# A nanobody interface on a *Paenibacillus* SPASM domain protein

The nanobody covered a mixed surface of its target, a 4Fe4S-binding SPASM domain-containing protein from *Paenibacillus*. The site combined an acidic loop, a patch of basic side chains, and helical stretches bearing both polar and aromatic groups. All structures and binding effects described here were predicted by computation, and none was measured.

Target sequence: MREVRHINLSDPDGQVYCCLRNRVVKLDDEQKQAFCSGCRMYAGEASGKGVECVWEDLRPVSDPHVVRDPYAELTSNQKRQIWPTDHLSTCMVFGG

Starting nanobody: QVQLVESGGGLVQAGGSLRLSCAASGFTVRKYDMHWYRQAPGKEREWVAAITSKSGRTHYADSVKGRFTISRDNAKNTVYLQMNSLKPEDTAVYYCNVEKRESYYEFVDYWGQGTQVTVSA

In silico complex, binder last:
Amino acid sequence: MREVRHINLSDPDGQVYCCLRNRVVKLDDEQKQAFCSGCRMYAGEASGKGVECVWEDLRPVSDPHVVRDPYAELTSNQKRQIWPTDHLSTCMVFGG
Amino acid sequence: QVQLVESGGGLVQAGGSLRLSCAASGFTVRKYDMHWYRQAPGKEREWVAAITSKSGRTHYADSVKGRFTISRDNAKNTVYLQMNSLKPEDTAVYYCNVEKRESYYEFVDYWGQGTQVTVSA
């Protein structure tokens, strides 16, 4: 199976595609603390312009796969199934 | 208390149009990214459209691009989905959605009860 390095660049509104949550999110401190920090797919910042995430992508995409439009990525990947509990650290404590 | 109430659904023939409304209370729609989703029977809920809080930019799923238009009226605290050139494939329950941060680490999705859109051949 093929793991791909996804370079998820922030759009003009500071948004990225988040595979863990399967949605477009603002890449702010809250997203980073609540989800990215405990995510096993997280592979670092994209030179301060987004996040790099490694996950198995069955689409015919390049490696690395550069995502410039998070909504286009959401649309092309809308029906994948990734469950947050399968990819978050078991030691992660969620607020609320 | 956050509440989203969708309306404007109904039965329409293919090629027809409908305008959905999402009346929001308990928050200001201008301050949040607002979304429309839909769910057909036996299928996963899928994202349809978004309007961003920061810039007001609009975004659409490929299946509806050019036919649907999301908009908002900040004075009425309401989000709309104008649906043109409807196809039987558009038959679904349509949901309005907002994600809000309710506490330091708590993110909560709010959904309306949905409005049924049925497009006959």
């Amino acid at each position: 199976m093929r793991e791909v390095r996804h370079i998820n660049l922030s759009d003009p509104d500071g948004q990225v595609y988040c595979c863990l949550r399967n949605r477009v999110v603002k890449l702010d401190d809250e997203q980073k603390q609540a989800f990215c920090s405990g995510c096993r797919m997280y592979a670092g910042e994209a030179s301060g312009k987004g996040v790099e995430c490694v996950w198995e992508d069955l689409r015919p995409v390049s490696d690395p796969h550069v995502v410039r439009d998070p909504y286009a990525e959401l649309t092309s990947n809308q029906k994948r199934q990734i469950w947050p509990t399968d990819h978050l650290s078991t030691c992660m404590v969620f607020g609320g | 208390q956050v509440q989203l109430v969708e309306s404007g659904g109904g039965l329409v023939q293919a090629g027809g149009s409908l305008r959905l409304s999402c009346a929001a209370s308990g928050f200001t729609v201008r301050k949040y990214d607002m979304h429309w989703y839909r769910q057909a029977p036996g299928k996963e809920r899928e994202w349809v459209a978004a309007i961003t809080s920061k810039s007001g930019r609009t975004h659409y799923a490929d299946s509806v691009k050019g036919r649907f238009t999301i908009s908002r009226d900040n004075a009425k605290n309401t989000v709309y989905l104008q649906m043109n050139s409807l196809k039987p494939e558009d038959t679904a329950v349509y949901y309005c959605n907002v994600e809000k941060r309710e506490s330091y680490y708590e993110f909560v999705d709010y959904w309306g009860q949905g409005t049924q859109v049925t497009v006959s051949a």

Residues were numbered sequentially along each chain, without an antibody numbering scheme. In the starting model, the nanobody's framework residue Trp47 and CDR2 residues Ala50 and His59 gathered around target Tyr71, while Ser55 and Arg57 of CDR2 engaged target Asp13. Asp33 in CDR1 paired with target Lys26. In CDR3, Glu99 and Asp109 faced the basic patch of target Arg21 and Arg23, and Arg101 and Phe107 lay against the helix carrying target Glu30.

Each candidate was built from, and compared with, the best design so far, called the baseline. Its substitutions were carried forward only if it ranked higher.

## CDR3 and the Glu30 helix

The first candidate combined Thr52 to Asn in CDR2 with Tyr104 to Phe in CDR3, and it ranked higher. Thr52 had only grazed target Asp13, Gln15 and Tyr71, whereas Asn52 rested against Asp13. Phe104 likewise settled onto target Glu30 and Gln33, which the tyrosine had merely brushed. Removing the hydroxyl may have let the ring sit closer, although either substitution could have supplied the gain. Both entered the baseline.

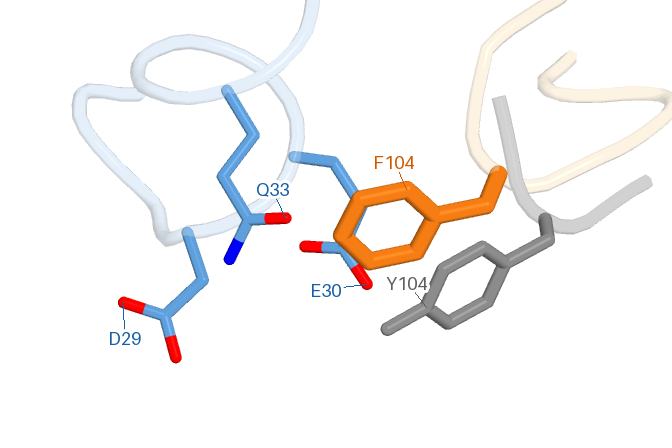
Tyr104 to Phe beside target Asp29, Glu30 and Gln33, with the old side chain gray, the new one orange and target residues blue. Only one of the repeated predictions is pictured each time, with dashes for its possible hydrogen bonds; the text counts only contacts that most of the models share.

Changing Arg101 to Tyr and Phe104 to Ile, both in CDR3, gave a candidate that ranked lower. Arg101 had lain against target Glu30 and formed a salt bridge with it, but the neutral tyrosine found no lasting partner. Ile104 kept target Gln33 and lost Glu30, and framework Asp62 left target Thr75. Reduced engagement of Glu30 was a plausible cause.

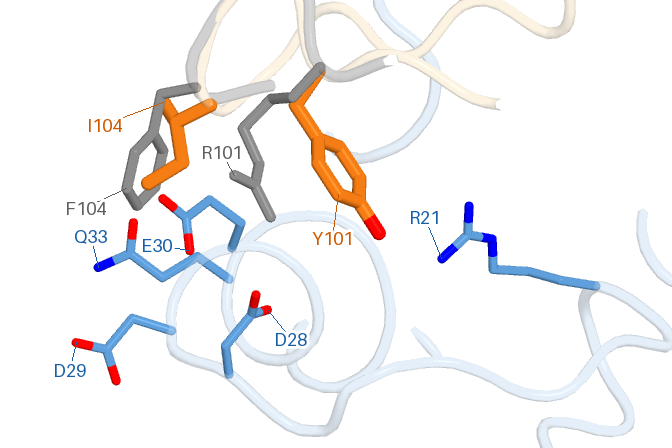
Arg101 to Tyr and Phe104 to Ile near target Arg21, Asp28, Glu30 and Gln33.

## The Asp13 loop and the basic patch

With Ser55 to Gly in CDR2 and Glu99 to Asp in CDR3, the design ranked far lower. In the baseline, Ser55 hydrogen-bonded to target Asp13, and Glu99 formed salt bridges with target Arg21 and Arg23. The candidate could not be placed reliably on the target, so its contacts were unknown. Glycine lacks the hydroxyl, and the shorter aspartate may have fallen short of the arginines despite keeping the charge.

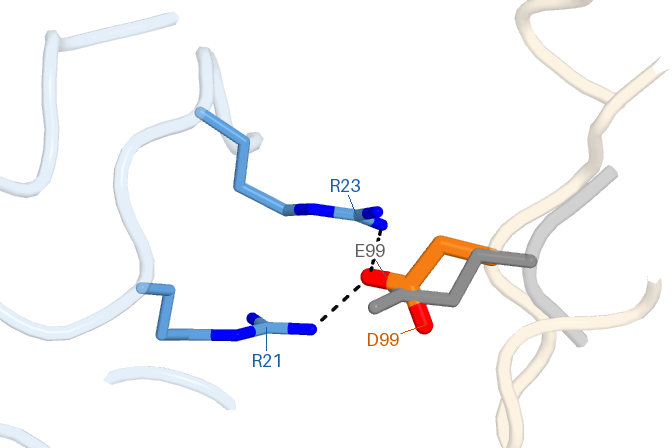
Glu99 to Asp with target Arg21 and Arg23.

Asp33 to Glu in CDR1, paired with Ser55 to Ile, ranked far lower and left the binding geometry uncertain. In this baseline, Asp33 only skimmed target Gln15. A longer acid might have crowded that spot, while isoleucine could not have reproduced the serine's hydrogen bond to target Asp13.

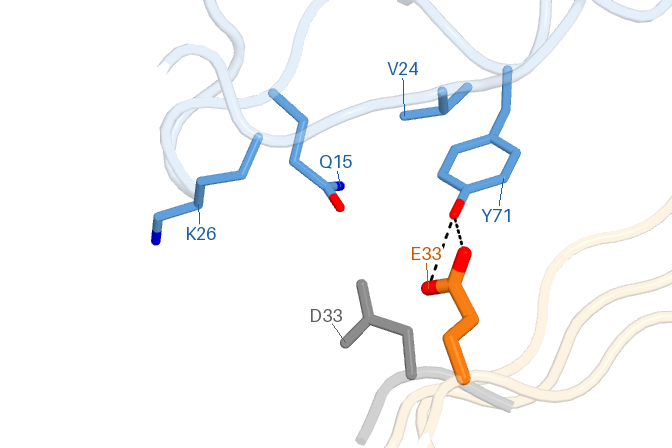
Asp33 to Glu among target Gln15, Val24, Lys26 and Tyr71.

The candidate carrying His59 to Ile in CDR2 and Glu99 to Gln also ranked far lower. His59 had leaned on target Tyr71, and isoleucine replaced its flat ring with a branched chain. Glutamine preserved the length of Glu99 but removed the charge that complemented target Arg21 and Arg23. Without a dependable model of the complex, either loss remained a possible explanation.

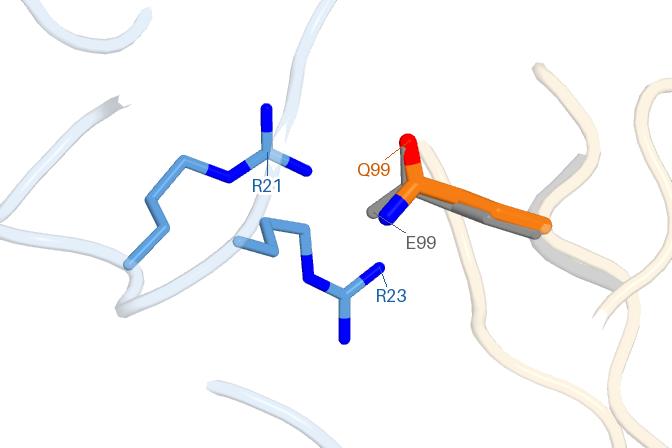
Glu99 to Gln, laid onto the baseline's pose, beside target Arg21 and Arg23.

When Asp33 to Ser was combined with Arg57 to Ile in CDR2, the result ranked far lower, with no clear orientation on the target. Isoleucine could not maintain the salt bridge from Arg57 to target Asp13. That seemed a greater loss than the glancing contact of Asp33 with target Gln15, but the effects were not separated.

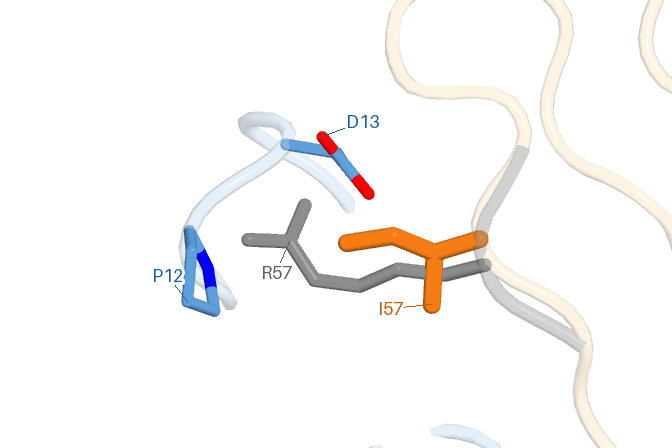
Arg57 to Ile next to target Pro12 and Asp13.

Ser55 to Met, together with Phe107 to Ile in CDR3, ranked lower. Met55 gave up the hydrogen bond to target Asp13. Phe107 had touched target Glu30 and Phe35; Ile107 kept Phe35, reached Met92 and made backbone hydrogen bonds with Val93 and Gly95 in the target's C-terminal tail. The backbones of nanobody Tyr105 and Asp109 joined this pairing.

Elsewhere, nanobody Asn52 traded target Asp13 for a hydrogen bond to Tyr71, while Phe104 and Tyr105 lost their packing against target Gln33 and Ala34, respectively. The new bonds apparently did not compensate for losses along the loop and helix.

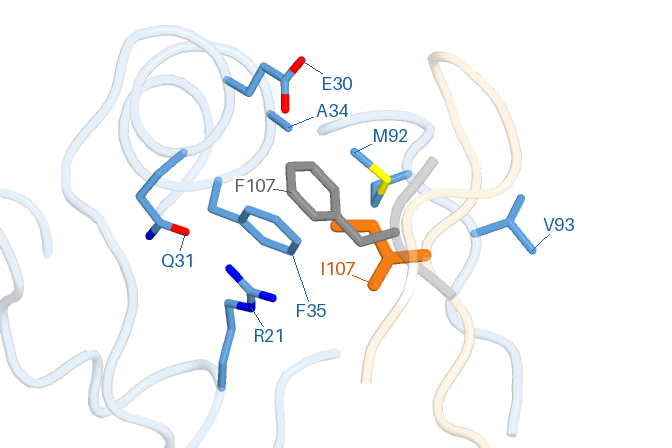
Phe107 to Ile with target Glu30, Phe35, Met92, Val93 and nearby residues.

Introducing Ser55 to Val and, in CDR3, Asp109 to Arg produced a candidate that ranked far lower and had no trustworthy placement. Asp109 had formed a salt bridge with target Arg23, so reversing its charge probably introduced repulsion. Valine also removed the hydroxyl directed at target Asp13.

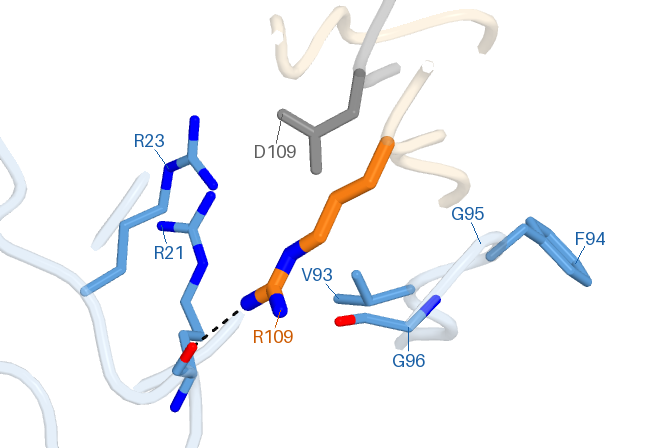
Asp109 to Arg near target Arg21, Arg23 and the stretch from Val93 to Gly96.

Within CDR2, Ala50 to Leu and Arg57 to Lys together ranked far lower. The small Ala50 had fitted against target Tyr71, where leucine may have been too bulky. Lysine retained the charge of Arg57 but lacked the broad guanidinium group that had paired with target Asp13. The modelled complex was too uncertain to distinguish these explanations.

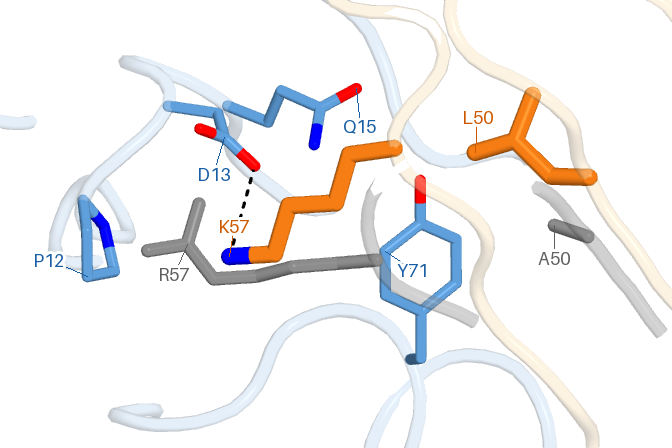
Ala50 to Leu and Arg57 to Lys with target Pro12, Asp13, Gln15 and Tyr71.

## CDR3 between the helix and the basic patch

A candidate with Arg101 to His and Asp109 to Arg ranked far lower, and no convincing arrangement of the complex emerged. Histidine, shorter and mostly neutral, was unlikely to sustain the salt bridge to target Glu30. Arginine at position 109 again put a positive charge where an acid had paired with target Arg23.

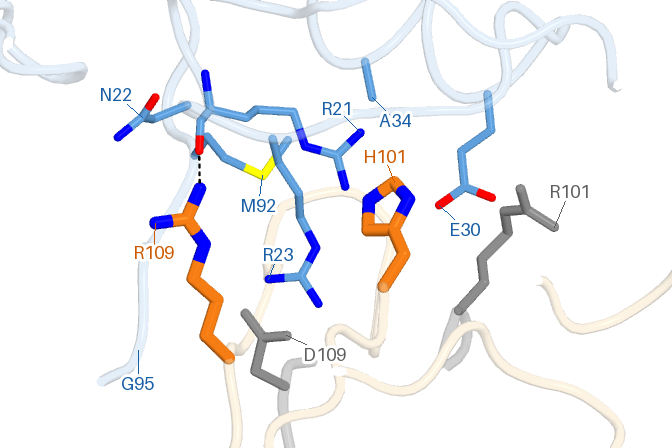
Arg101 to His and Asp109 to Arg with target residues including Arg21, Arg23 and Glu30.

The CDR3 substitutions Tyr105 to Pro and Phe107 to Leu ranked higher, and both were carried forward. Tyr105 had hydrogen-bonded to target Gln33 and lain across Gln33 and Ala34, whereas proline kept only the packing against Gln33. Leu107 retained target Glu30 without the phenylalanine's contact to Phe35 in this model, and nanobody Phe104 gained target Asp29. These contacts did not readily explain the improvement, although proline may have restrained the loop in a suitable shape.

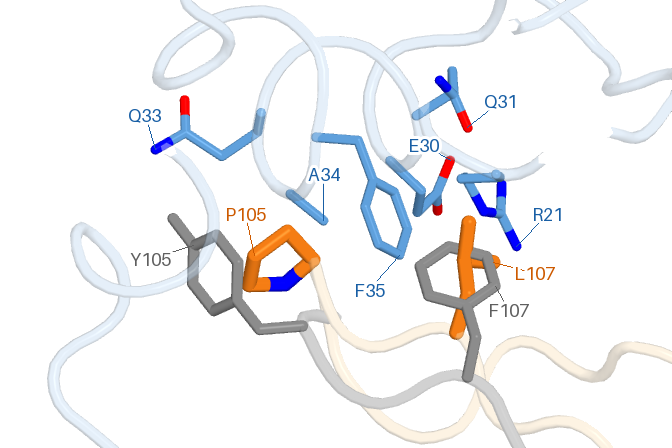
Tyr105 to Pro and Phe107 to Leu along target Glu30, Gln31, Gln33, Ala34 and Phe35.

With Tyr32 to Asn in CDR1 and Asp109 to Leu, the design ranked higher and became the baseline. Position 32 made no persistent target contact in either form. Leu109 replaced the salt bridge to target Arg23 with packing against the same residue, and framework Tyr37 gained a hydrogen bond to that arginine. Nanobody Arg57 and Leu107 also settled against target Asp13 and Gln31, respectively. Arginine offers a hydrocarbon stem as well as a charge, so leucine may have covered it while neighbors satisfied its polar end.

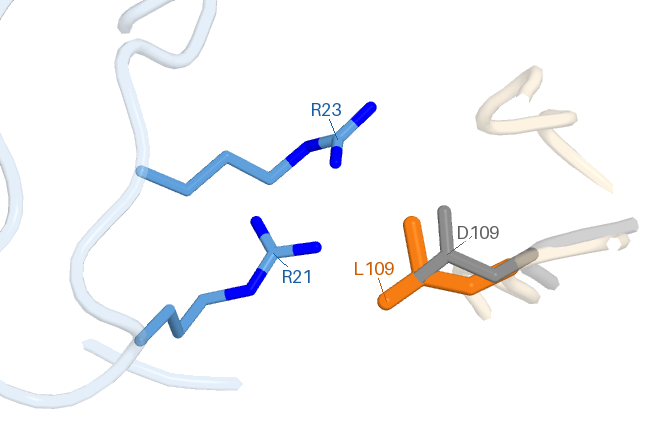
Asp109 to Leu beside target Arg21 and Arg23.

## The Asp28 and Glu30 edge and the loop periphery

Lys54 to Thr in CDR2, combined with Arg101 to Leu, ranked far lower. Neither residue at position 54 held a target contact. By this stage, Arg101 formed its salt bridge with target Asp28 while still lying against Glu30. Leucine preserved the packing but lost the charge pair, and nanobody Leu107 lost target Gln31.

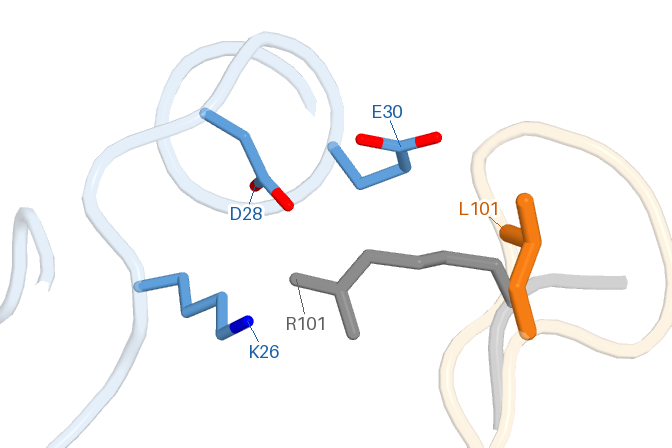
Arg101 to Leu with target Lys26, Asp28 and Glu30.

Pairing Arg30 to Ser in CDR1 with Arg101 to Leu gave a candidate that ranked lower. Nanobody position 30 had no stable partner on the target before or after. The bridge to target Asp28 and the contact of Leu107 with target Gln31 disappeared again. Framework Glu44 gained a hydrogen bond to target Gln81, which may have softened the penalty.

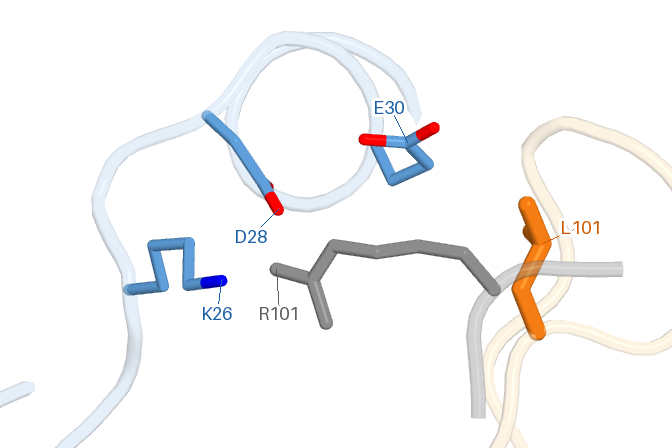
Target Lys26, Asp28 and Glu30 around the Arg101 to Leu substitution.

The adjacent CDR3 substitutions Glu102 to Lys and Ser103 to His ranked lower. Neither position engaged the target steadily in either design. Farther along the loop, Val108 picked up target Gly95 and Leu107 released target Gln31. Direct contacts offered no explanation, leaving altered loop shape or charge as possibilities.

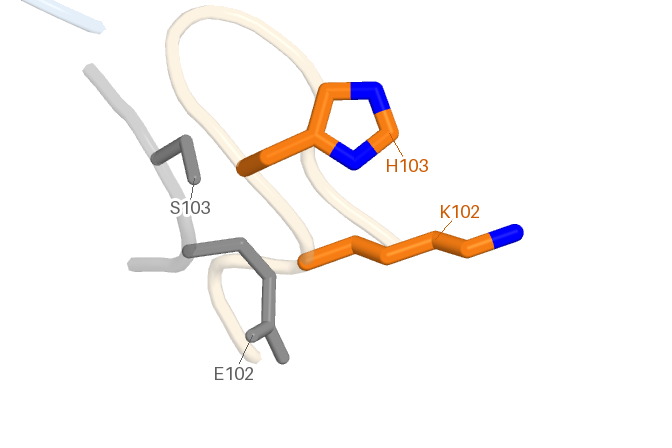
Glu102 to Lys and Ser103 to His, with no target residue near enough to be drawn.

When Ser53 to Gly in CDR2 accompanied Arg101 to Leu, the candidate ranked far lower. Position 53 lacked a lasting target contact throughout, and Leu101 again kept target Glu30 without bridging to Asp28. Nanobody Asn52 gained a hydrogen bond to target Gln15 and Pro105 reached target Ala34, but Arg57 and Leu107 lost packing against target Asp13 and Gln31. The recurring decline with different partner substitutions implicated Leu101, although it was never tested alone.

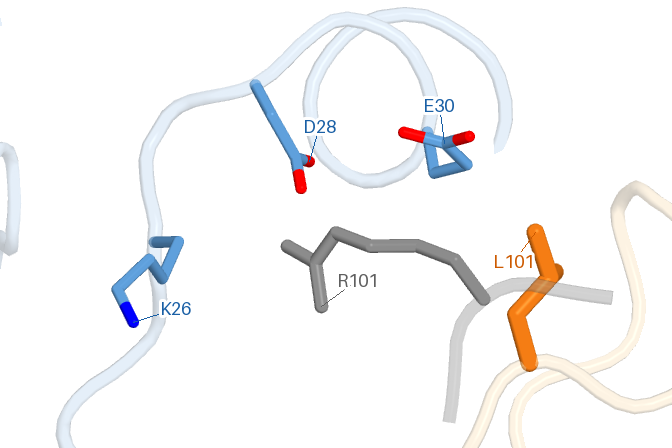
Arg101 to Leu shown against target Lys26, Asp28 and Glu30.

## Around Tyr71, Arg23 and Asp13

Ala50 to Tyr in CDR2 and Pro105 to His in CDR3 ranked far lower, leaving the nanobody without a well-defined position. As with leucine earlier, a large residue may not have fitted where Ala50 met target Tyr71. Histidine also removed any backbone restraint that proline had provided beside target Gln33.

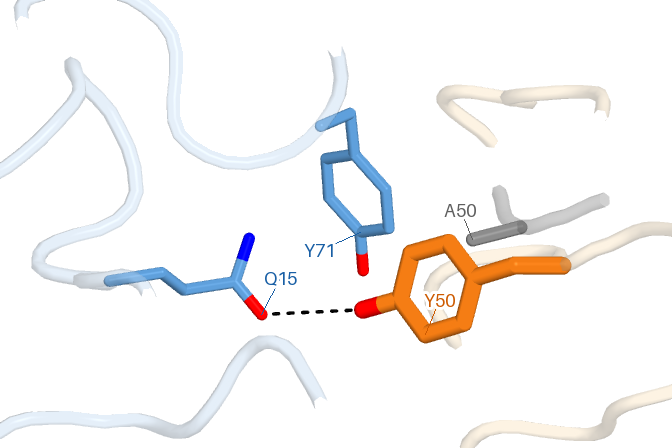
Ala50 to Tyr near target Gln15 and Tyr71.

The candidate bearing Glu99 to Arg and Leu109 to Tyr in CDR3 ranked far lower, and its contacts could not be assigned reliably. Glu99 had paired with target Arg21 in the baseline, so arginine probably set like charges against each other. Tyrosine may also have been too large for the place where Leu109 rested on target Arg23.

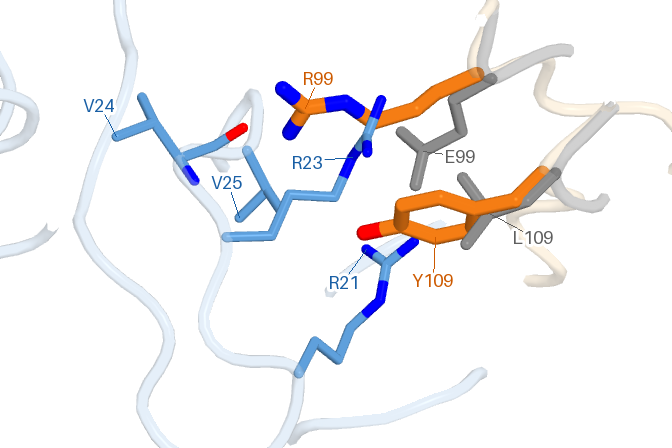
Glu99 to Arg and Leu109 to Tyr, laid onto the baseline's pose, with target Arg21, Arg23, Val24 and Val25.

Asn52 to Thr and Leu109 to Asp restored the starting residues at both positions, and the candidate ranked lower. Thr52 stayed against target Asp13 and added a hydrogen bond, while Asp109 recovered its salt bridge to target Arg23. However, nanobody Asn97 lost its hydrogen bond to Arg23, Leu107 left target Gln31, and Arg57 shifted its packing from target Asp13 to Pro12. The added polar bonds seemed to be worth less than the arrangement they displaced.

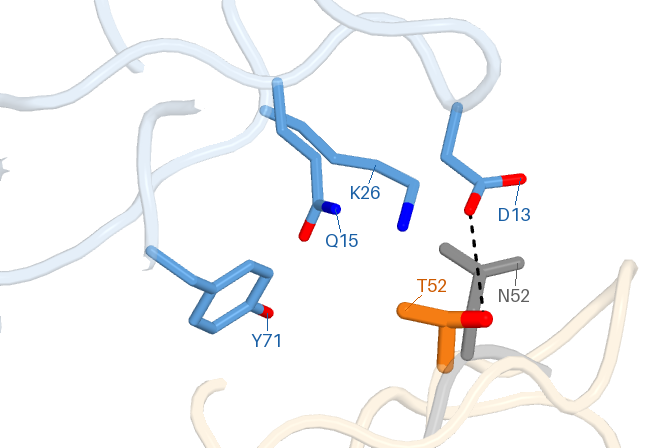
Asn52 to Thr among target Asp13, Gln15, Lys26 and Tyr71.

## The interface as a whole

The best design carried Tyr32 to Asn, Thr52 to Asn, Tyr104 to Phe, Tyr105 to Pro, Phe107 to Leu and Asp109 to Leu. It ranked far higher than the starting nanobody, and its interface was predicted with moderate confidence.

Final nanobody: QVQLVESGGGLVQAGGSLRLSCAASGFTVRKNDMHWYRQAPGKEREWVAAINSKSGRTHYADSVKGRFTISRDNAKNTVYLQMNSLKPEDTAVYYCNVEKRESFPELVLYWGQGTQVTVSA

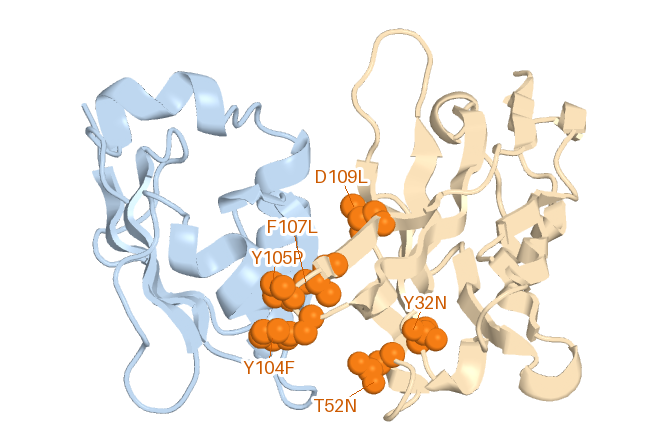
The final complex, with the target pale blue, the nanobody pale orange and side chains that differ from the start as orange spheres.

Because substitutions came in pairs, the preferences of individual positions remained inferences. Around target Tyr71, the predictions favored a small Ala50 alongside the rings of Trp47 and His59. At target Asp13, they favored a polar CDR2 cluster of Asn52, the Ser55 hydroxyl and the Arg57 guanidinium.

In CDR3, the favored charges were a full-length acid at position 99 for target Arg21 and an arginine at 101 for target Asp28 and Glu30. Target Arg23 was best served by nonpolar Leu109, with hydrogen bonds from nanobody Tyr37 and Asn97. Phe104, Pro105 and Leu107 supplied a nonpolar face for the target helix from Asp29 to Phe35.

The predictions argued against bulk at nanobody position 50, loss of the hydroxyl at 55, replacement of arginine at 57 or 101, a shortened or neutral side chain at 99, and positive charge at 99 or 109. They favored keeping the contacts with the target's acidic loop, basic patch and helices together over trading them for bonds to its C-terminal tail.